Biochemist: A tryptophan lies among the strands of this site on curlin, from Pseudomonadaceae. The target sequence is: MNSLIRRVLPPPMLLLLGLNLAQQPAAAADLMNNFDLLQGADLVEAQVGPGSLAWVEQHGDQHQAQINQQGEALRALIVQRDAGNQALINQQGVDLLASIVQQGYGNQASIDQLGAHNRAHIEQHGAINNARIEQSGQGLNSSITQHTTGQNVLVRQYQ

The starting antibody Fv is: VH: DVQLVESGGGLVQPGGSLRLSCTVSGISISKYIITWVRQAPGKGLEYIGYISPLEGTDYADSVKGRFTISKDTSKNTVYLQMNSLRAEDTAVYYCARLDLFLSGLDLWGQGTLVTVSS VL: DIQMTQSPSTLSASVGDRVTITCQSSQNLDNPYGLSWYQQKPGKAPKLLIYWANRLESGVPSRFSGSGSGTEFTLTISSLQPDDFATYYCAGADSNQRTTFGQGTKLEIK

Predicted starting complex, target first:
């Protein structure tokens, strides 16, 4: 029986800068990323300012989720159901919103955002689908929705 | 047309139980938090609890242990089970959508009245 | 838990007036993303006006604006209209997205 697991990143902690070098255990982040019995979430916050949120929910087996955030006002959502889905969100900049919602088996999704005021959403319902959104610029908006098996979609937006 | 519709309100005696429903149409609840909010007559809004996309829950201290939120995704419906009801639970009960990007309740039902009285 | 304190509790004003409603949180919100404002008319459900402290929801008249950061926030109506007669609530969302409402401000038109 799988249990529902929810993870929410703590608020940005500027007062914790004195701990960061002694506490940069790349091995610890790798360990959390590789320890996936009921969850596989890895949350990396470097120089994250106010207004940032990373929300990960996983139900099922062998899911992988990674959120990397650098900047301010960065919002990321990953929701994974069933089994074996992989999600990656990378955000660098200001006022960036990203969501990945996966239902089914073995789906892969990634969102890479660089810049400001960008919006990206990936929704996958099926098996072994692959979706990637890359945004570099300002005010970009894109969405991928898949209800298929084995479909590959790439959206690239530059400005 | 996106709608949330509450139902199941009514008159119950103190100590009784009642189950409210929030039926959602026009959207899937797969990426939203559904929040219950109540308003006693002549009073302000009070947070009750929520259910997340994958059924994680949170409850206000005033109802923790007595109220349970659940959902049936095949019916796109959220439930509020209220047990051990007290006079102070008398209120209009709303369900509302919280969009995680807004951190705001952007869509509300019309409310359903629960009266707890002997 | 976050506490939200609104002032004033009641405000009387005339059509055309500029009005301000203040909301304070007991701790630093996840700014600007934690603060929202709601309008509620008698017998109706609340309606979202402003999210992220200063962004107008779709369909909300531009006479409404929000400002503030940290622990102190304001809602401003630049030129009060008869339709603005209502009760206004601020709400704060914490990192777990629990919503806490202020007590409300009743805006009465003279």
């Amino acid at each position: 029986m799988n249990s529902l697991i929810r993870r929410v990143l703590p608020p940005p902690m500027l007062l914790l800068l004195g701990l960061n070098l002694a506490q940069q255990p790349a091995a610890a982040a790798d360990l959390m990323n590789n320890f996936d019995l009921l969850q596989g979430a890895d949350l990396v916050e470097a120089q994250v300012g106010p207004g940032s949120l990373a929300w990960v929910e996983q139900h099922g087996d062998q899911h992988q989720a990674q959120i990397n955030q650098q900047g301010e006002a960065l919002r990321a959502l990953i929701v994974q159901r069933d089994a074996g889905n992989q999600a990656l969100i990378n955000q660098q900049g200001v006022d960036l919103l990203a969501s990945i919602v996966q239902q089914g088996y073995g789906n892969q999704a990634s969102i890479d955002q660089l810049g400001a005021h960008n919006r990206a959403h990936i929704e996958q319902h099926g098996a072994i689908n692959n979706a990637r959104i890359e945004q570099s610029g300002q005010g970009l908006n894109s969405s991928i929705t898949q209800h298929t098996t084995g479909q590959n979609v790439l959206v690239r937006q530059y400005q | 047309d996106v709608q949330l519709v509450e139902s199941g309100g009514g008159l119950v005696q103190p100590g009784g139980s009642l189950r409210l429903s929030c039926t959602v149409s026009g959207i899937s609840i797969s990426k939203y938090i559904i929040t219950w909010v109540r308003q006693a007559p002549g009073k302000g809004l009070e947070y009750i609890g929520y259910i997340s996309p994958l059924e994680g829950t949170d409850y206000a201290d005033s109802v923790k242990g007595r109220f349970t939120i659940s959902k049936d995704t095949s019916k796109n419906t959220v439930y509020l089970q209220m047990n051990s009801l007290r006079a102070e639970d008398t209120a209009v009960y709303y369900c509302a959508r919280l969009d995680l990007f807004l951190s705001g309740l952007d869509l509300w039902g019309q409310g359903t009245l629960v009266t707890v009285s002997s | 838990d976050i506490q939200m304190t609104q002032s004033p509790s009641t405000l009387s004003a005339s059509v055309g007036d500029r009005v301000t409603i203040t909301c304070q949180s007991s701790q630093n919100l996840d700014n600007p993303y934690g603060l929202s404002w709601y309008q509620q008319k008698p017998g109706k459900a609340p309606k979202l006006l402003i999210y992220w402290a200063n962004r107008l929801e779709s369909g909300v008249p531009s006479r409404f604006s929000g400002s503030g950061s940290g622990t102190e926030f304001t809602l401003t109506i630049s030129s009060l209209q008869p339709d603005d007669f209502a009760t206004y609530y601020c709400a704060g969302a914490d990192s777990n997205q629990r919503t806490t409402f202020g007590q409300g401000t009743k805006l009465e038109i003279k």

How do we judge mutations?

Structural biologist: Structures and binding changes alike are computed, not measured in the lab. That tryptophan is W55. Target residues take no prefix, while H: and L: mark the binder's heavy and light chains, each numbered sequentially. The baseline is the best design so far.

Biochemist: Would L to Y at position H:100 disrupt binding?

Structural biologist: Yes, predicted binding is badly disrupted. H:L100, in CDR-H3, rests against W55 and makes a backbone hydrogen bond to R75. The tyrosine candidate has no reliable pose, so a poorly accommodated hydroxyl is only a guess.

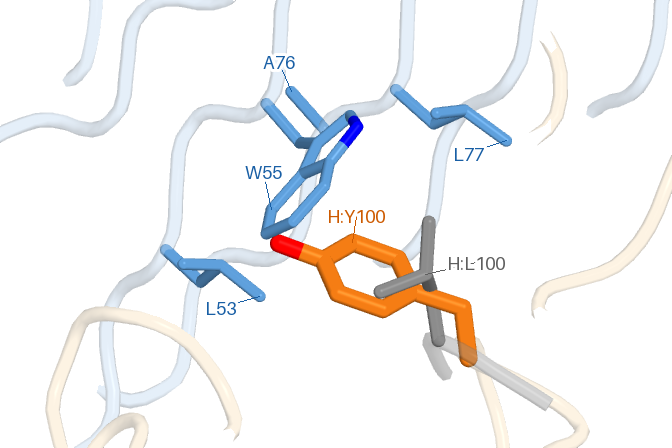
L to Y at H:100, overlaid near L53, W55 and L77, with the old side chain gray, the new orange and target residues blue. Throughout, dashed lines are the polar contacts of just the one model drawn; the text counts only contacts that most of the models share.

Biochemist: Does Y to R at position H:50, with R to K at L:55, make a better binder?

Structural biologist: No, a far poorer one is predicted. In the baseline, H:Y50 in CDR-H2 hydrogen-bonds to R6, and L:R55 in CDR-L2 forms a salt bridge with D95. Arginine might repel R6, but the candidate's placement is uncertain and either mutation could be responsible.

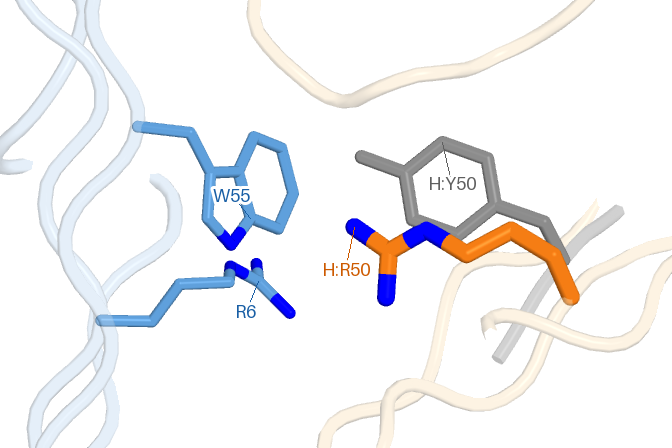
Y to R at H:50, with target R6 and W55.

Biochemist: Does Y to R at position H:50, with Y to N at L:33, sacrifice binding strength?

Structural biologist: Yes, much of the predicted strength goes, and no dependable pose emerges. L:Y33, in CDR-L1, lies against G51 and A73. Asparagine may cover these small residues less well than a ring, though the heavy-chain mutation confounds that reading.

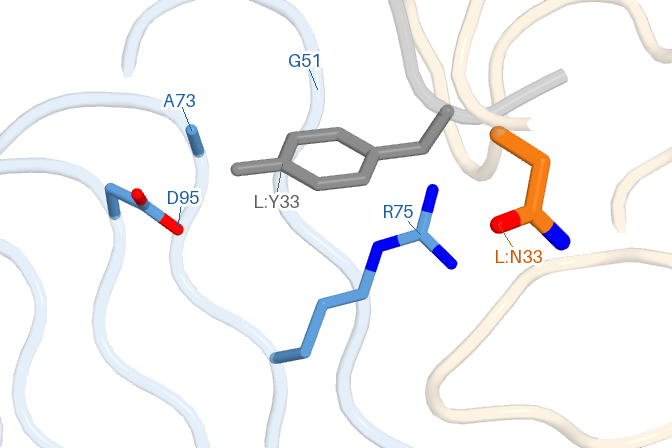
Y to N at L:33, overlaid near target G51 and A73.

Biochemist: If the binder carried L to I at position H:100 and D to Y at L:30, would binding get stronger?

Structural biologist: No, it is expected to weaken sharply. Isoleucine branches closer to the backbone, which could alter the fit against W55. Tyrosine adds bulk where L:D30, in CDR-L1, only grazes P50 and G51. Without a trustworthy pose, both explanations stay tentative.

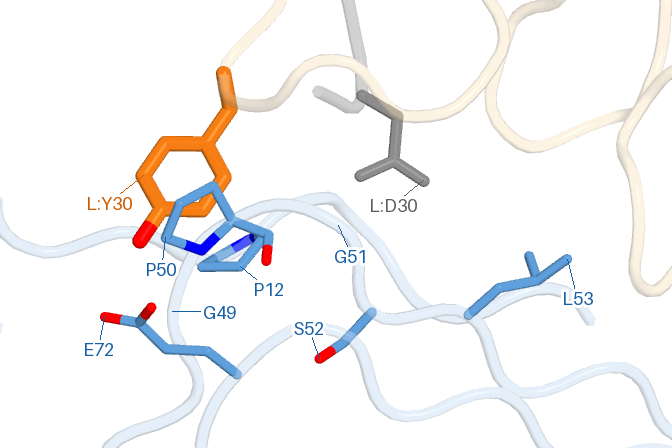
D to Y at L:30, overlaid near target P50 and G51.

Biochemist: True or false: combining S to V at position H:52, F to H at H:101 and Y to R at L:33 changes binding very little.

Structural biologist: False; modelled binding deteriorates greatly, leaving the new contacts unresolved. Valine lacks the hydroxyl that H:S52 offers E57. H:F101 sits against R75, L97, A98 and S99, and both it and L:Y33 receive more polar replacements, which may pack less well.

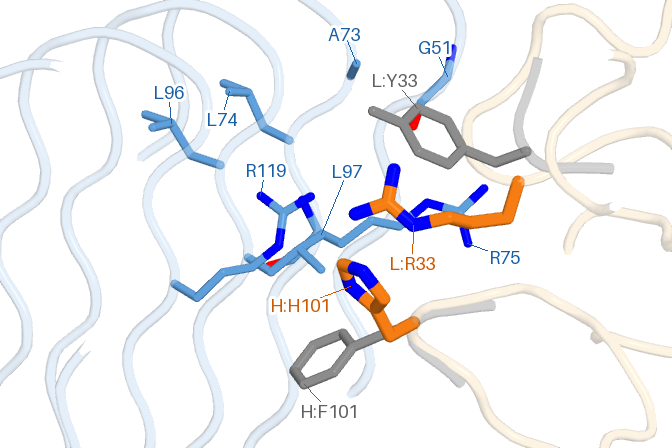
F to H at H:101 and Y to R at L:33, overlaid near target A73, R75 and L97.

Biochemist: True or false: I to Y at position H:33, S to K at H:52 and E to Y at H:55 would together outperform the baseline.

Structural biologist: False, the candidate is predicted to fall far short. H:I33, in CDR-H1, contacts W55, H:S52 hydrogen-bonds to E57, and H:E55 brushes target L4 and E57. All three replacements are larger, so crowding is plausible, but there is no firm pose to show it.

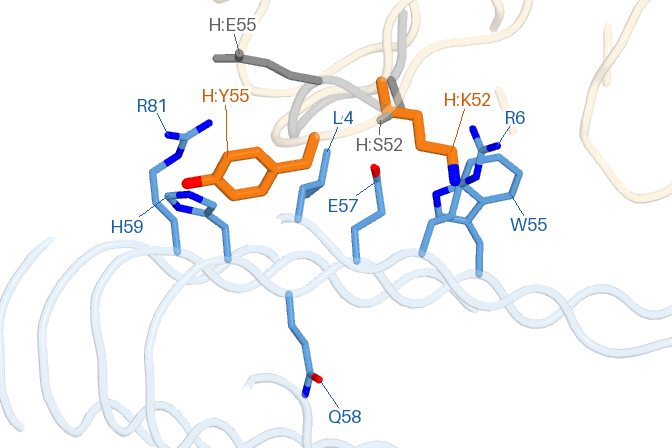
S to K at H:52 and E to Y at H:55, overlaid near target W55 and E57.

Biochemist: Would Y to V at position H:50 disrupt binding?

Structural biologist: Yes, severely, in the prediction. The candidate cannot be placed reliably, and valine cannot supply the hydrogen bond to R6. This lone mutation suggests that the tyrosine's ring, hydroxyl or both matter.

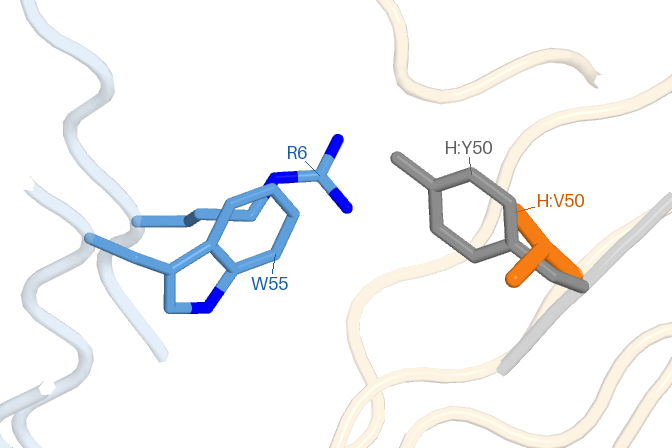
Y to V at H:50, overlaid near target R6 and W55.

Biochemist: Is the candidate with L to V at position H:54 and Y to N at L:33 a better binder?

Structural biologist: No, it is modelled as much poorer, with an uncertain pose. H:L54, in CDR-H2, reaches target L4, E57, Q58, H59, V79 and R81. Valine may be too short for that patch, but the light chain also loses its ring.

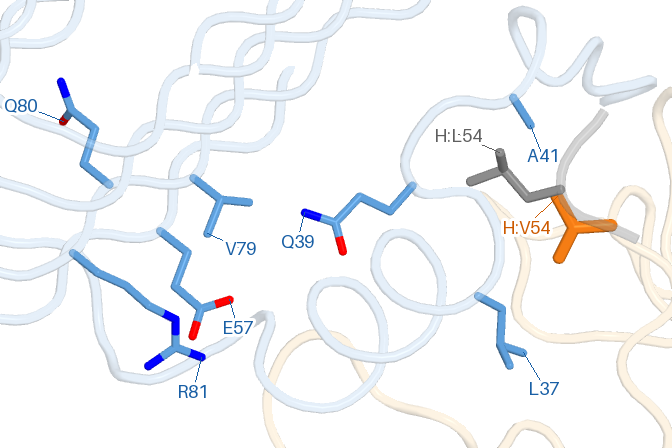
L to V at H:54, with target E57, V79 and R81.

Biochemist: Does Y to W at position L:33 sacrifice binding strength?

Structural biologist: No, predicted strength improves, and this becomes the baseline. Tryptophan keeps G51 and A73 and adds P50, probably because its broad ring suits a patch of small residues. Elsewhere, H:K31 gains a salt bridge with E123, H:L54 a backbone hydrogen bond to E57, and L:P32 contact with target L53. H:F101 loses S99, and L:R55 loses its bridge to D95.

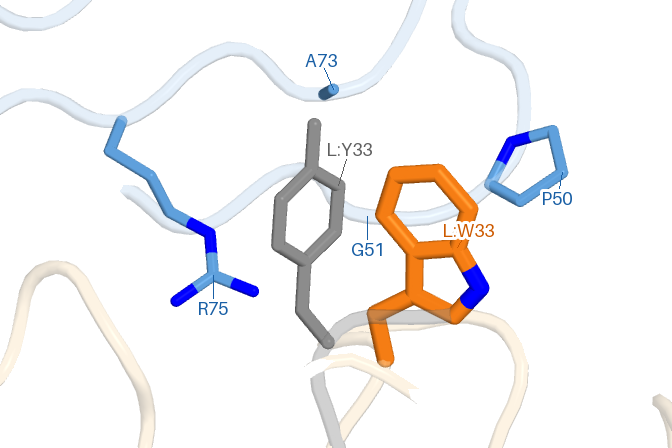
Y to W at L:33, overlaid near target P50, G51 and A73.

Biochemist: If the binder carried Y to E at position H:50, G to Y at H:56 and N to S at L:31, would binding get stronger?

Structural biologist: No, computed binding weakens greatly, with no convincing pose. L:N31 hydrogen-bonds to the backbone of G49, G51 and S52, which serine may not reach. The candidate also loses the H:Y50 ring and adds bulk where H:G56 skims target L4 and E57, so the cause is unclear.

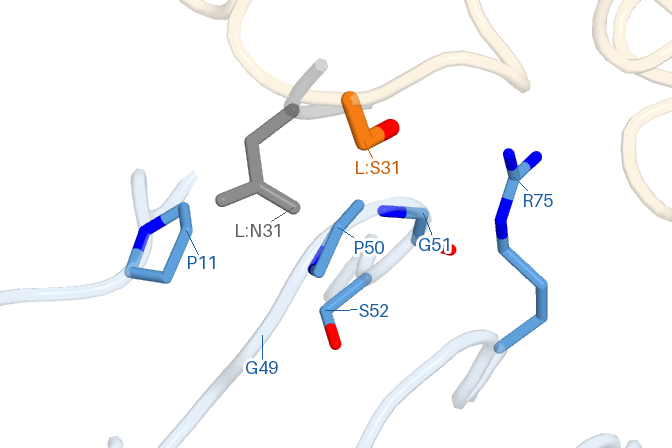
N to S at L:31, overlaid near target G49, G51 and S52.

Biochemist: True or false: R to Y at position L:55 changes binding very little.

Structural biologist: False; predicted binding drops steeply. L:R55 has no persistent target contact in this baseline, and the candidate has no dependable placement. The contacts do not explain this result.

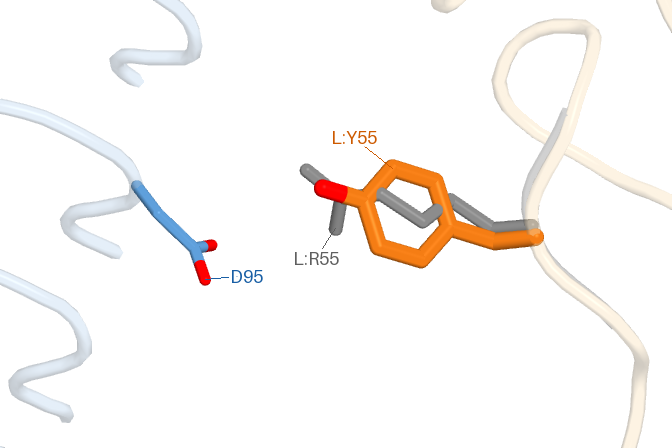
R to Y at L:55, overlaid near target D95.

Biochemist: True or false: P to M at position H:53 with L to F at H:100 would outperform the baseline.

Structural biologist: True, it is predicted to bind better, and both mutations carry forward. H:P53 only grazes E57 and R81, whereas methionine settles against W55, E57 and V79, with a backbone hydrogen bond to E57. H:F100 keeps leucine's contacts with target L53, W55 and L77 and its backbone bond to R75, adding packing against R75 and A76. Both seem to cover the strands more fully, but the pose shifts and neither earns separate credit.

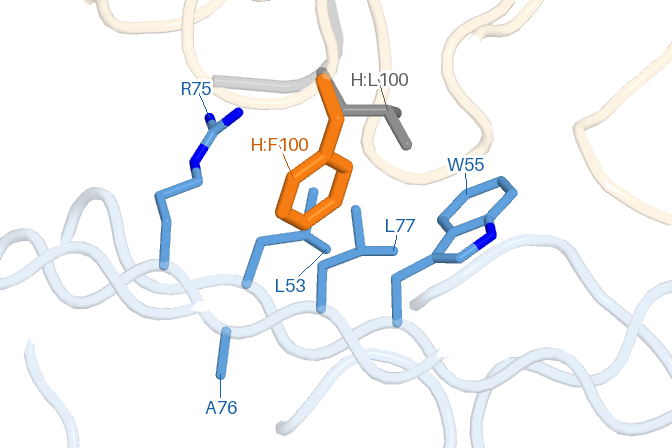
L to F at H:100, overlaid near target W55, R75, A76 and L77.

Biochemist: Would L to F at position H:105, P to G at L:32 and W to Y at L:33 disrupt binding?

Structural biologist: No, they enhance predicted binding, and all three enter the baseline. Where L:W33 by now rests only on G51, the restored tyrosine meets P50, G51, E72 and A73 and hydrogen-bonds to E72. L:D30 gains contact with P50 and a hydrogen bond to the G51 backbone, while L:W52 gains D95.

Neither H:105 nor L:32 steadily touches the target, before or after. Glycine may let CDR-L1 seat the tyrosine differently, so the preferred ring could depend on its surroundings.

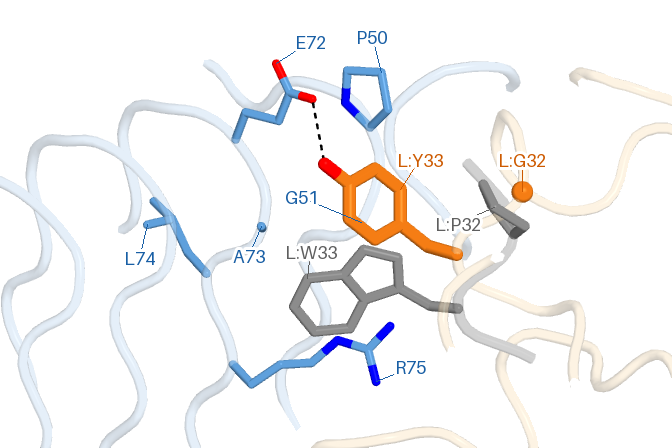
W to Y at L:33 and P to G at L:32, with target P50, G51, E72 and A73.

Biochemist: Do K to F at position H:31, L to I at H:54 and E to D at H:55 make a better binder?

Structural biologist: No, a much poorer one is expected. H:F31 touches V101 and E123 but cannot keep lysine's salt bridge. H:I54 retains leucine's contacts and adds R81, while H:D55 loses a faint contact with E57. H:M53 gains a backbone hydrogen bond to R81, and L:Y33 stops packing against E72. The lost charge pair is a plausible cause, though it is not isolated.

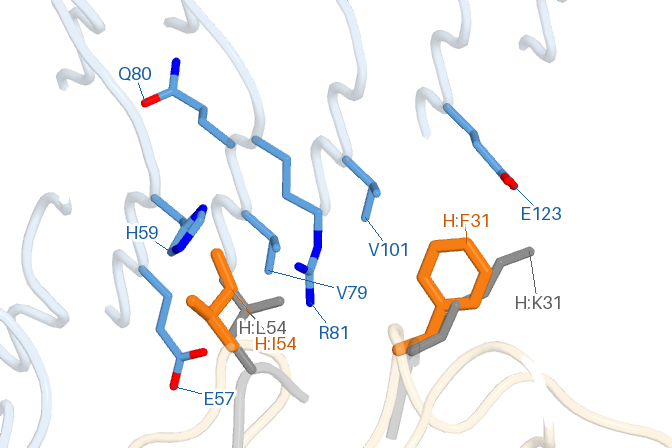
L to I at H:54 and K to F at H:31, with target E57, R81, V101 and E123.

Biochemist: Does combining Y to A at position H:50, N to Y at L:28 and S to T at L:95 sacrifice binding strength?

Structural biologist: Yes, modelled strength falls heavily. Alanine loses the light touch of H:Y50 on W55, and L:28 makes no lasting contact either way. In CDR-L3, L:T95 presses on target L53, where serine only brushes L9, L53 and W55. The pose shifts and L:W52 loses D95. H:Y50 may help support the binding loops, but that is an inference.

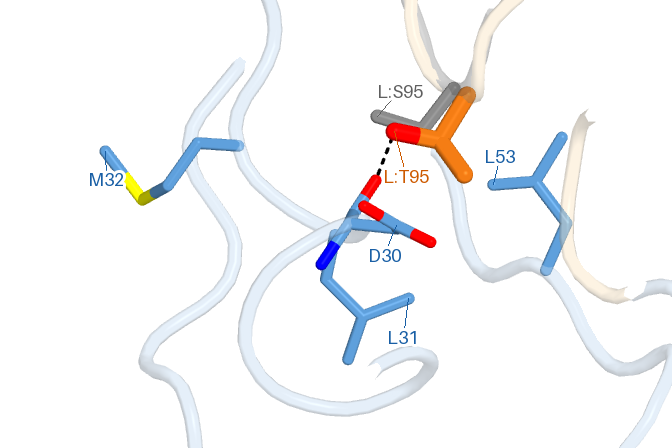
S to T at L:95, overlaid near target M32 and L53.

Biochemist: Which design comes out best overall?

Structural biologist: The one carrying P to M at H:53, L to F at both H:100 and H:105, and P to G at L:32. It is predicted to bind far better than the start, with a confidently modelled interface: VH: DVQLVESGGGLVQPGGSLRLSCTVSGISISKYIITWVRQAPGKGLEYIGYISMLEGTDYADSVKGRFTISKDTSKNTVYLQMNSLRAEDTAVYYCARLDFFLSGFDLWGQGTLVTVSS VL: DIQMTQSPSTLSASVGDRVTITCQSSQNLDNGYGLSWYQQKPGKAPKLLIYWANRLESGVPSRFSGSGSGTEFTLTISSLQPDDFATYYCAGADSNQRTTFGQGTKLEIK

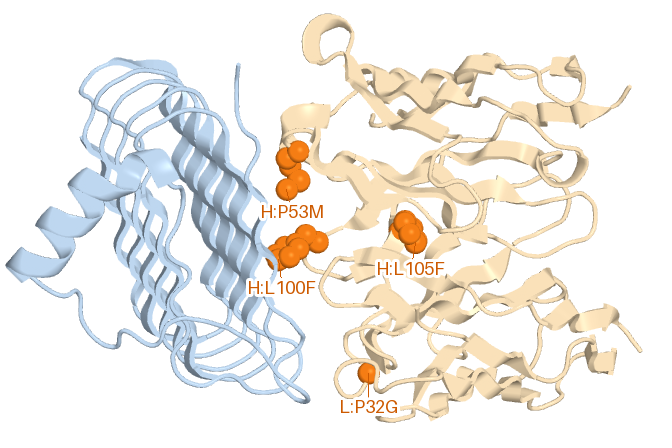
The final complex, with the target pale blue, the binder pale orange and side chains that differ from the start as orange spheres.

Biochemist: What does this target want from a binder?

Structural biologist: The predictions favor hydrophobic cover across its strands: H:I33, H:M53 and H:F100 around W55, H:L54 by H59 and V79, and H:F101 against L97 and A98. L:Q97 also rests on W55. Polar partners complete the face, with positive H:K31 at E123, and small hydroxyls from H:S52 at E57 and H:S103 at R75. The target loops at P50 and A73 favor an aromatic at L:33, which in the best design is tyrosine beside L:G32.

The predictions argue against tyrosine at H:100 or L:55, and against replacing H:Y50, since every candidate that does so fares far worse. They also disfavor bulkier residues at H:52, nonaromatic ones at L:33 and losing the H:K31 charge, although those warnings rest on combined mutations.